# Tuning a minibinder against a Tsi6 family immunity protein

The target is a Tsi6 family immunity protein from an unclassified Microbulbifer.

Target sequence: MNYSDVEDCADRALEAVVGLESKHGKSPVLESIKNQMIFVRDNARVGKNPVDELPDGKSFTFGILSSREFASPEELLVKEKLNRVARLLF

Starting binder: SPPREYTGENDLRQLFQLIQNYRRTGKPPGLDFDNPELIAEALADAEAILADPDSPAGRFLRRLMEAAQ

Predicted structure:
């Protein structure tokens, strides 16, 4: 795993999700995706594999949530950033 | 072309992990600490996909689950 790439990719995805939030308002979906990108970024920043750092019995949902909830062109651009994070993690 | 629901392999791997963790523990499997509605909706999606015999996503998830046995 390239931790520097994971950190950067997660940080850029986080920025994009914050951008959606500022334009469309807060939502439980956006808050959850935000928290997941922070978790990914902060673990990668210290050289930890974010997948391995998940608590027992917990899993990422940011791909599921974005697949359910993102439909507009702007949202789909953010979905693509989230896809890039997933490609680096899995 | 129309948007694909759950079109990425990595989205389906997240669904797989969600189902496996929920079935194993009986507890909400999402990372997010306190939003059970988001988790319930994701689990319902995963179950609906698995129940659909004609869905390519369902076939992929079932293959992942068989391989994990």

All structures and binding effects here are computed predictions, not measurements.

## Around the edges of the interface

How does Q17G+N35H+L38Y stack up against the starting design on predicted binding? It falls behind. Binder Tyr38 keeps Leu38's contact with target Leu65 but trades target Pro28 for Arg68. Binder Gly17 makes a backbone hydrogen bond to target Ser59, while His35, like the asparagine it replaces, only grazes target Pro28. Glycine may destabilize helix 1, but no edit can be singled out.

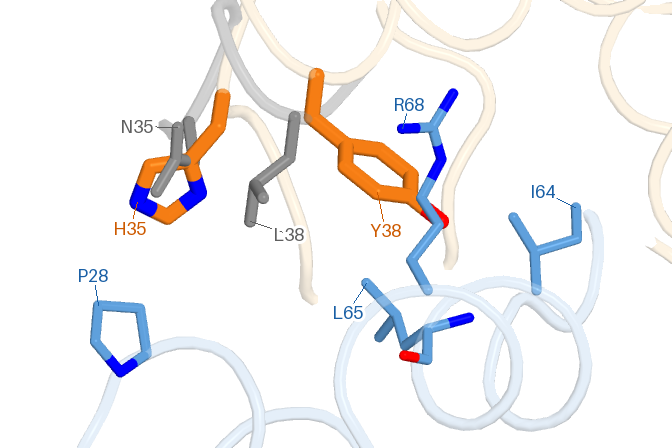
L38Y and N35H near target Pro28, Leu65 and Arg68, with the old binder laid onto the new pose, old side chains gray, new ones orange and target residues blue. The close-ups each come from a single predicted structure, whose polar contacts are dashed; the text follows the consensus of the predictions, so the two can differ.

Is the R24P mutant a weaker or stronger partner for the target? Weaker, the prediction suggests. Binder Arg24, in helix 1, forms a salt bridge with target Asp56, whereas proline makes no lasting contact. Losing the charge pair probably matters, and proline may also strain the helix.

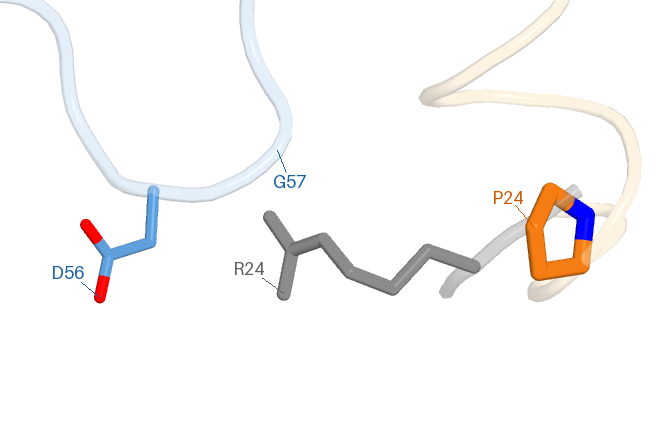
R24P beside target Asp56 and Gly57.

Should N10F go into an affinity-maturation round? Probably not; it is predicted to undermine binding, though with some doubt. Binder Asn10, in helix 1, rests against target Ala86 and Phe90. Phenylalanine keeps both and adds target Arg87, so the contacts do not explain the likely loss.

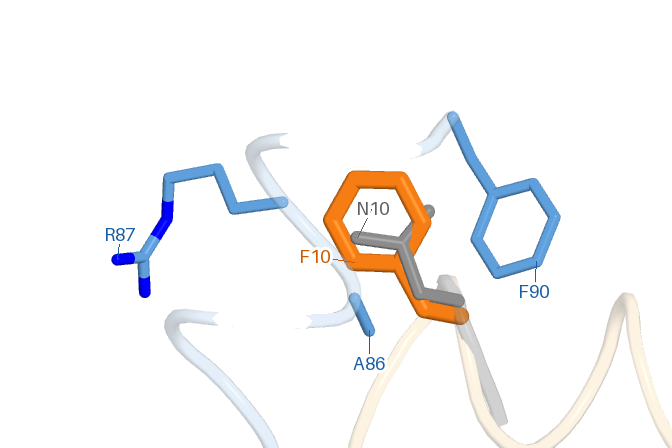
N10F with target Ala86, Arg87 and Phe90.

Does E5R increase predicted binding, decrease it or leave it unchanged? It increases it, and this mutant becomes the best design so far. Binder Glu5, in the N-terminal loop, has no steady partner, but Arg5 lies against target Arg68. Arginines can stack their flat ends, and that packing may outweigh the repulsion between them.

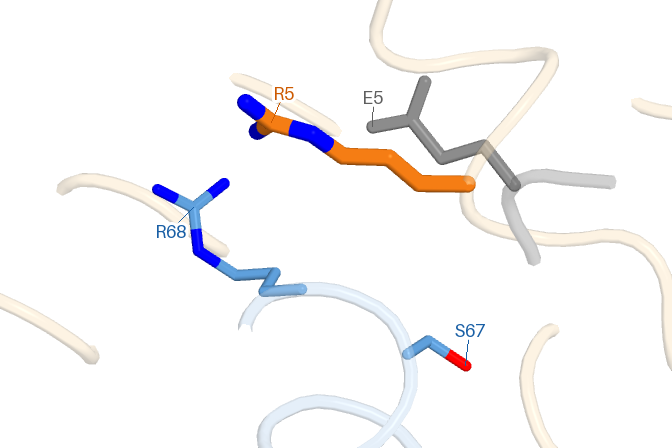
E5R beside target Ser67 and Arg68.

## The loop between the helices

Where does G30E stand against the best design so far? Far behind in predicted binding. Binder residue 30 keeps its backbone hydrogen bond to target Lys58, but its neighbors rearrange. Binder Pro28 loses its bond to Lys58, Leu31 moves from target Gln36 to Lys58, and Asp34 lets go of target Ser32. The loop may need a backbone shape that glycine adopts most easily.

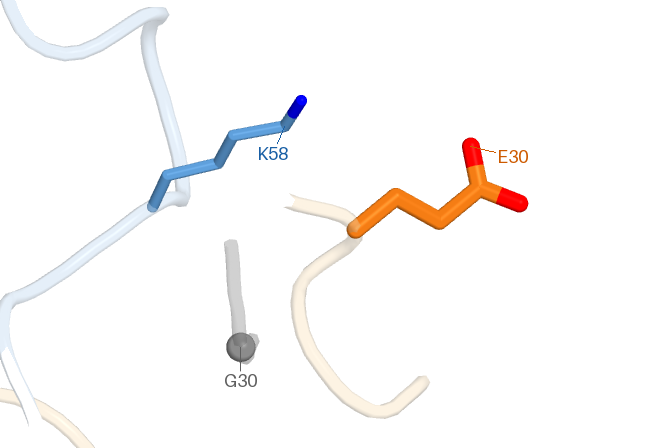
G30E near target Lys58, with the old binder laid onto the new pose.

Does Q20L+L31S+D32I make a weaker or stronger partner? Weaker, by prediction. Binder Ser31 gives up leucine's packing on target Gln36, while Ile32 settles against target Pro55 and Lys58, where aspartate only brushed Lys58. Binder position 20 has no steady contact either way. The salt bridge from binder Arg24 to target Asp56 also disappears, so several losses could contribute.

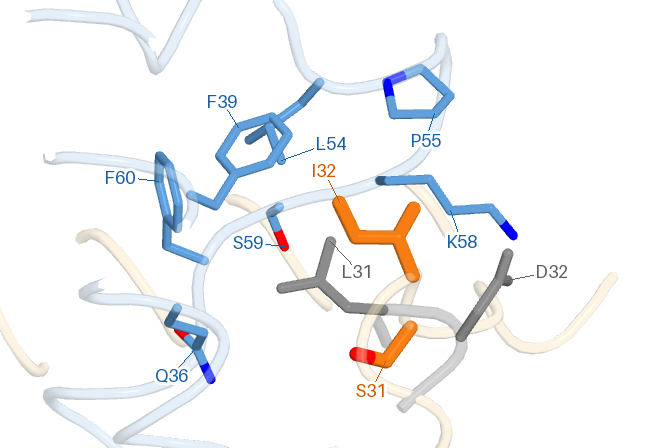
L31S and D32I among target Gln36, Phe39, Pro55 and Lys58.

## Along the two helices

Does P3E+Q17E+D52A belong in affinity maturation? Yes; it is predicted to boost binding and, added to E5R, becomes the best design so far. Binder positions 3 and 52, both in loops, have no steady target contact before or after, and Glu17 in helix 1 touches target Ser59 less than glutamine did. Binder Asp32 gains a salt bridge with target Lys58, which may help, but no single edit can take the credit.

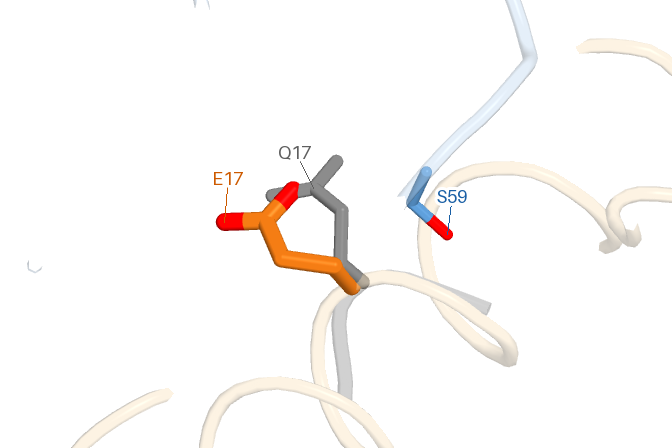
Q17E beside target Ser59.

Is binding expected to rise, fall or hold with A42I? It is expected to fall. In helix 2, binder Ala42 only skims target Ile64 and Arg68, while isoleucine presses against both. Binder Asp32 loses its salt bridge to target Lys58, so the bulkier side chain may nudge the rest of the interface out of place.

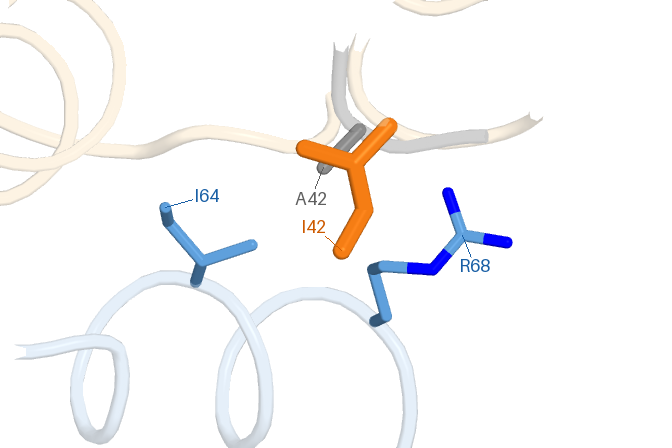
A42I facing target Ile64 and Arg68.

How does I49L compare with the best design so far? It is roughly level in predicted binding and is not kept. Neither side chain at this helix 2 position holds a target contact, which fits a neutral swap between similar hydrophobic residues.

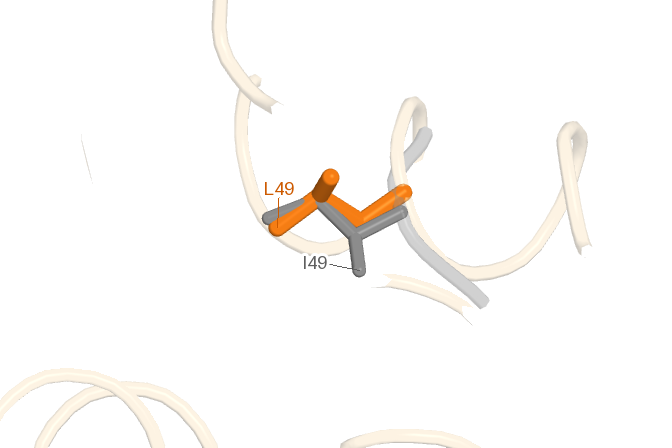
I49L, with no target residue close enough to be drawn.

Is the L38T mutant a weaker or stronger partner? Neither, the prediction suggests, and Leu38 stays. By now this helix 2 leucine only grazes target Val29, Leu65, Arg68 and Glu69, and threonine grazes the last three. Such light contact apparently does not require a large hydrophobic side chain.

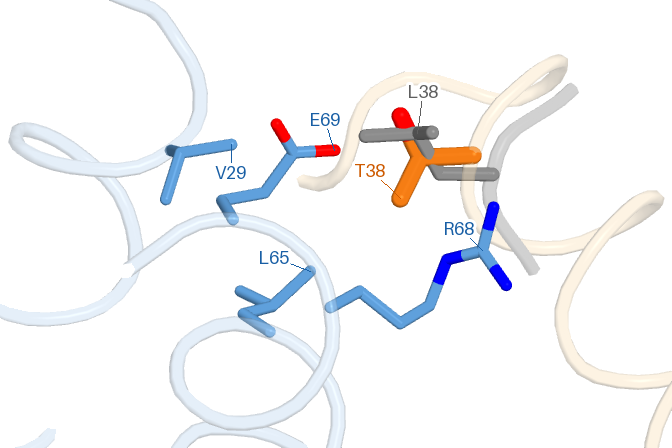
L38T near target Val29, Leu65, Arg68 and Glu69.

Should N10S+L18V+Q20L advance to affinity maturation? No; predicted binding drops sharply. Binder Ser10 merely brushes target Asn83 and Ala86, whereas asparagine packed against Ala86 and Phe90. Binder Val18 still meets target Ile64, position 20 remains unengaged, and binder Gln14 loses target Thr61. Two shorter side chains may loosen helix 1, though their shares cannot be separated.

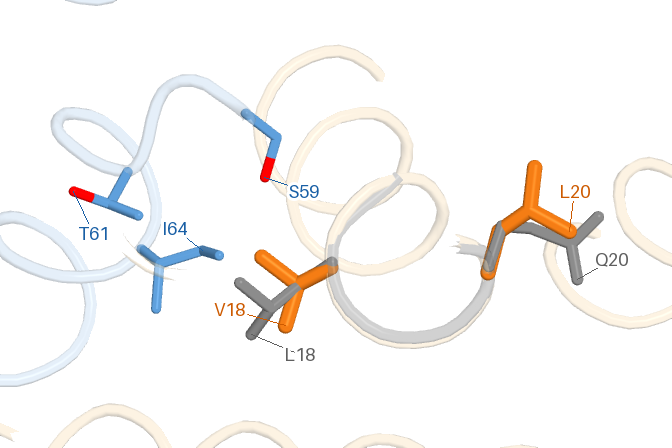
L18V and Q20L with target Ser59, Thr61 and Ile64.

What does I39V do to predicted binding? It decreases it. Binder Ile39, in helix 2, lightly touches target Thr61, and the shorter valine does not. Binder Asp34 also stops packing against Thr61, so isoleucine may help support the neighboring loop.

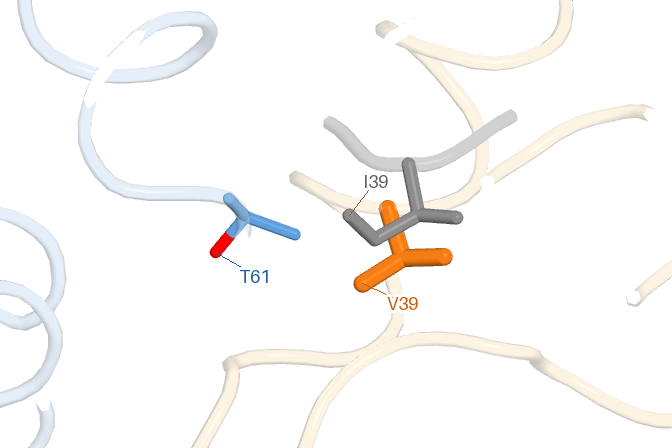
I39V near target Thr61.

## Helix 1 and the adjoining loop

How does Q14S+L18M+L31F measure up to the best design so far? It trails far behind in predicted binding. Binder Gln14 packs against target Phe60, Thr61, Ile64 and Phe90 and hydrogen-bonds to the backbone of Phe62, Gly63 and Ile64. Serine only rests on Gly63 and Ile64. Binder Met18 keeps target Ile64, and Phe31 extends from target Gln36 to Asn35, Phe39, Leu54 and Phe60. The lost glutamine bonds plausibly outweigh that extra packing, although the edits are not separated.

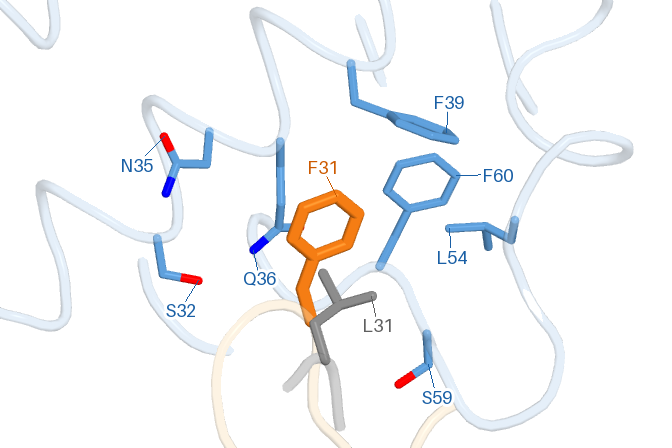
L31F among target Asn35, Gln36, Phe39, Leu54 and Phe60.

Is E9P+L18V+L31S a weaker or stronger partner? Much weaker, as modelled. Binder position 9 has no steady contact either way, but proline could disturb the start of helix 1. Binder Val18 retains target Ile64, while Ser31 leaves target Gln36 and just skims Lys58. Binder Gln14 also loses its bond to the Ile64 backbone. Any of the three edits could contribute.

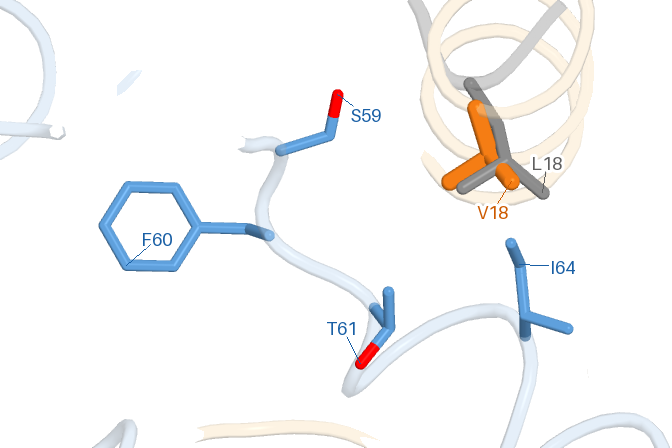
L18V with target Phe60, Thr61 and Ile64.

Is Q14N worth taking into affinity maturation? No; it is predicted to undermine binding severely. Of glutamine's three bonds to the target backbone, binder Asn14 keeps only the one to Gly63, and it bonds to target Ser67 and Asn83 instead. The pose shifts, and binder Asn10 loses target Ala86 and Phe90. Asparagine offers the same amide on a chain one carbon shorter, so reach appears essential.

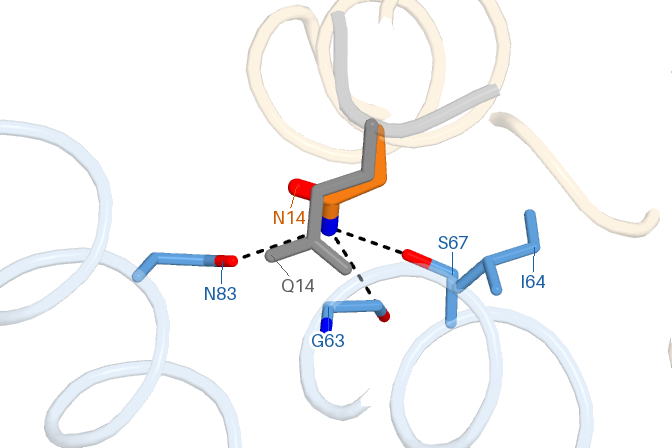
Q14N near target Gly63, Ile64, Ser67 and Asn83, with the old binder laid onto the new pose.

Does D34N raise, lower or preserve predicted binding? It lowers it. In the loop, binder Asp34 hydrogen-bonds to target Ser32 and Thr61, while asparagine loses both and only brushes target Lys58. The salt bridge from binder Asp32 to Lys58 goes too. A charged carboxylate probably suits those two hydroxyl groups better than a neutral amide.

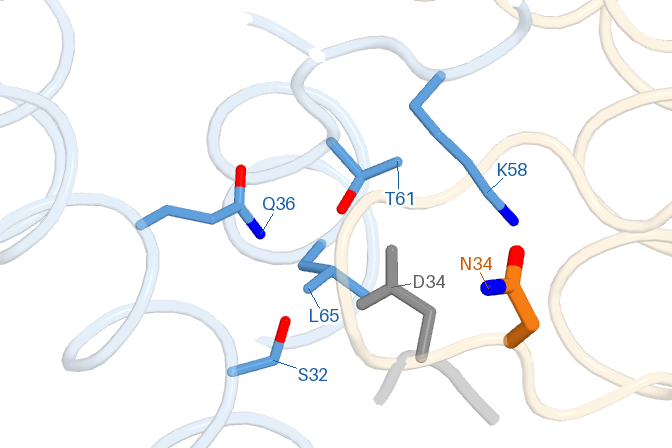
D34N among target Ser32, Lys58 and Thr61.

How does F33H fare against the best design so far? It is about even in predicted binding and is not adopted. In the loop, binder Phe33 lies against target Ser32, Asn35 and Gln36, and histidine keeps the first two. This polar patch seems to accept either ring.

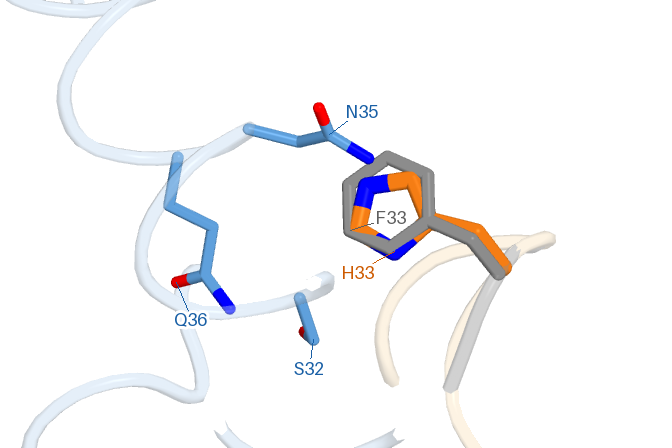
F33H beside target Ser32, Asn35 and Gln36.

## What the target wants

The best design overall carries P3E+E5R+Q17E+D52A. It is predicted to bind far better than the starting design, with a confidently modelled interface.

Final binder: SPERRYTGENDLRQLFELIQNYRRTGKPPGLDFDNPELIAEALADAEAILAAPDSPAGRFLRRLMEAAQ

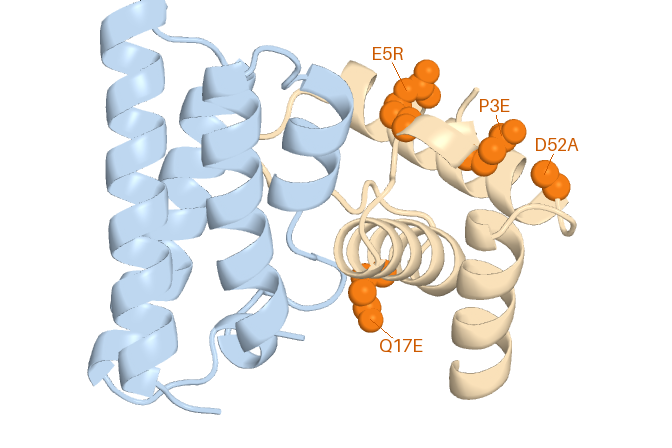
The final complex, with the target pale blue, the binder pale orange and the side chains that differ from the start as orange spheres.

The predictions favor glutamine at binder position 14, long enough to bond to the target backbone from Phe62 to Ile64. Around it, binder Tyr6, Leu15 and Leu18 cover target Ile64, and Asn10 meets target Ala86 and Phe90. In the connecting loop, they favor a flexible glycine at 30 and a hydrogen-bonding aspartate at 34. Binder Leu18 and Leu31 seem worth keeping, though they change only alongside other edits.

At the edges, the predictions favor binder Arg5 against target Arg68 and binder Arg24 paired with target Asp56. The model also pairs binder Asp11 with target Lys79, Asp32 with target Lys58, and Glu41 and Asp45 with target Arg68, but none of these acids is tested alone.

Binder positions 33, 38 and 49 tolerate histidine, threonine and leucine, respectively. The predictions argue against shortening binder Gln14 or Ile39, neutralizing Asp34, putting proline at 24 or glutamate at 30, and adding bulk at 42 or, probably, at 10.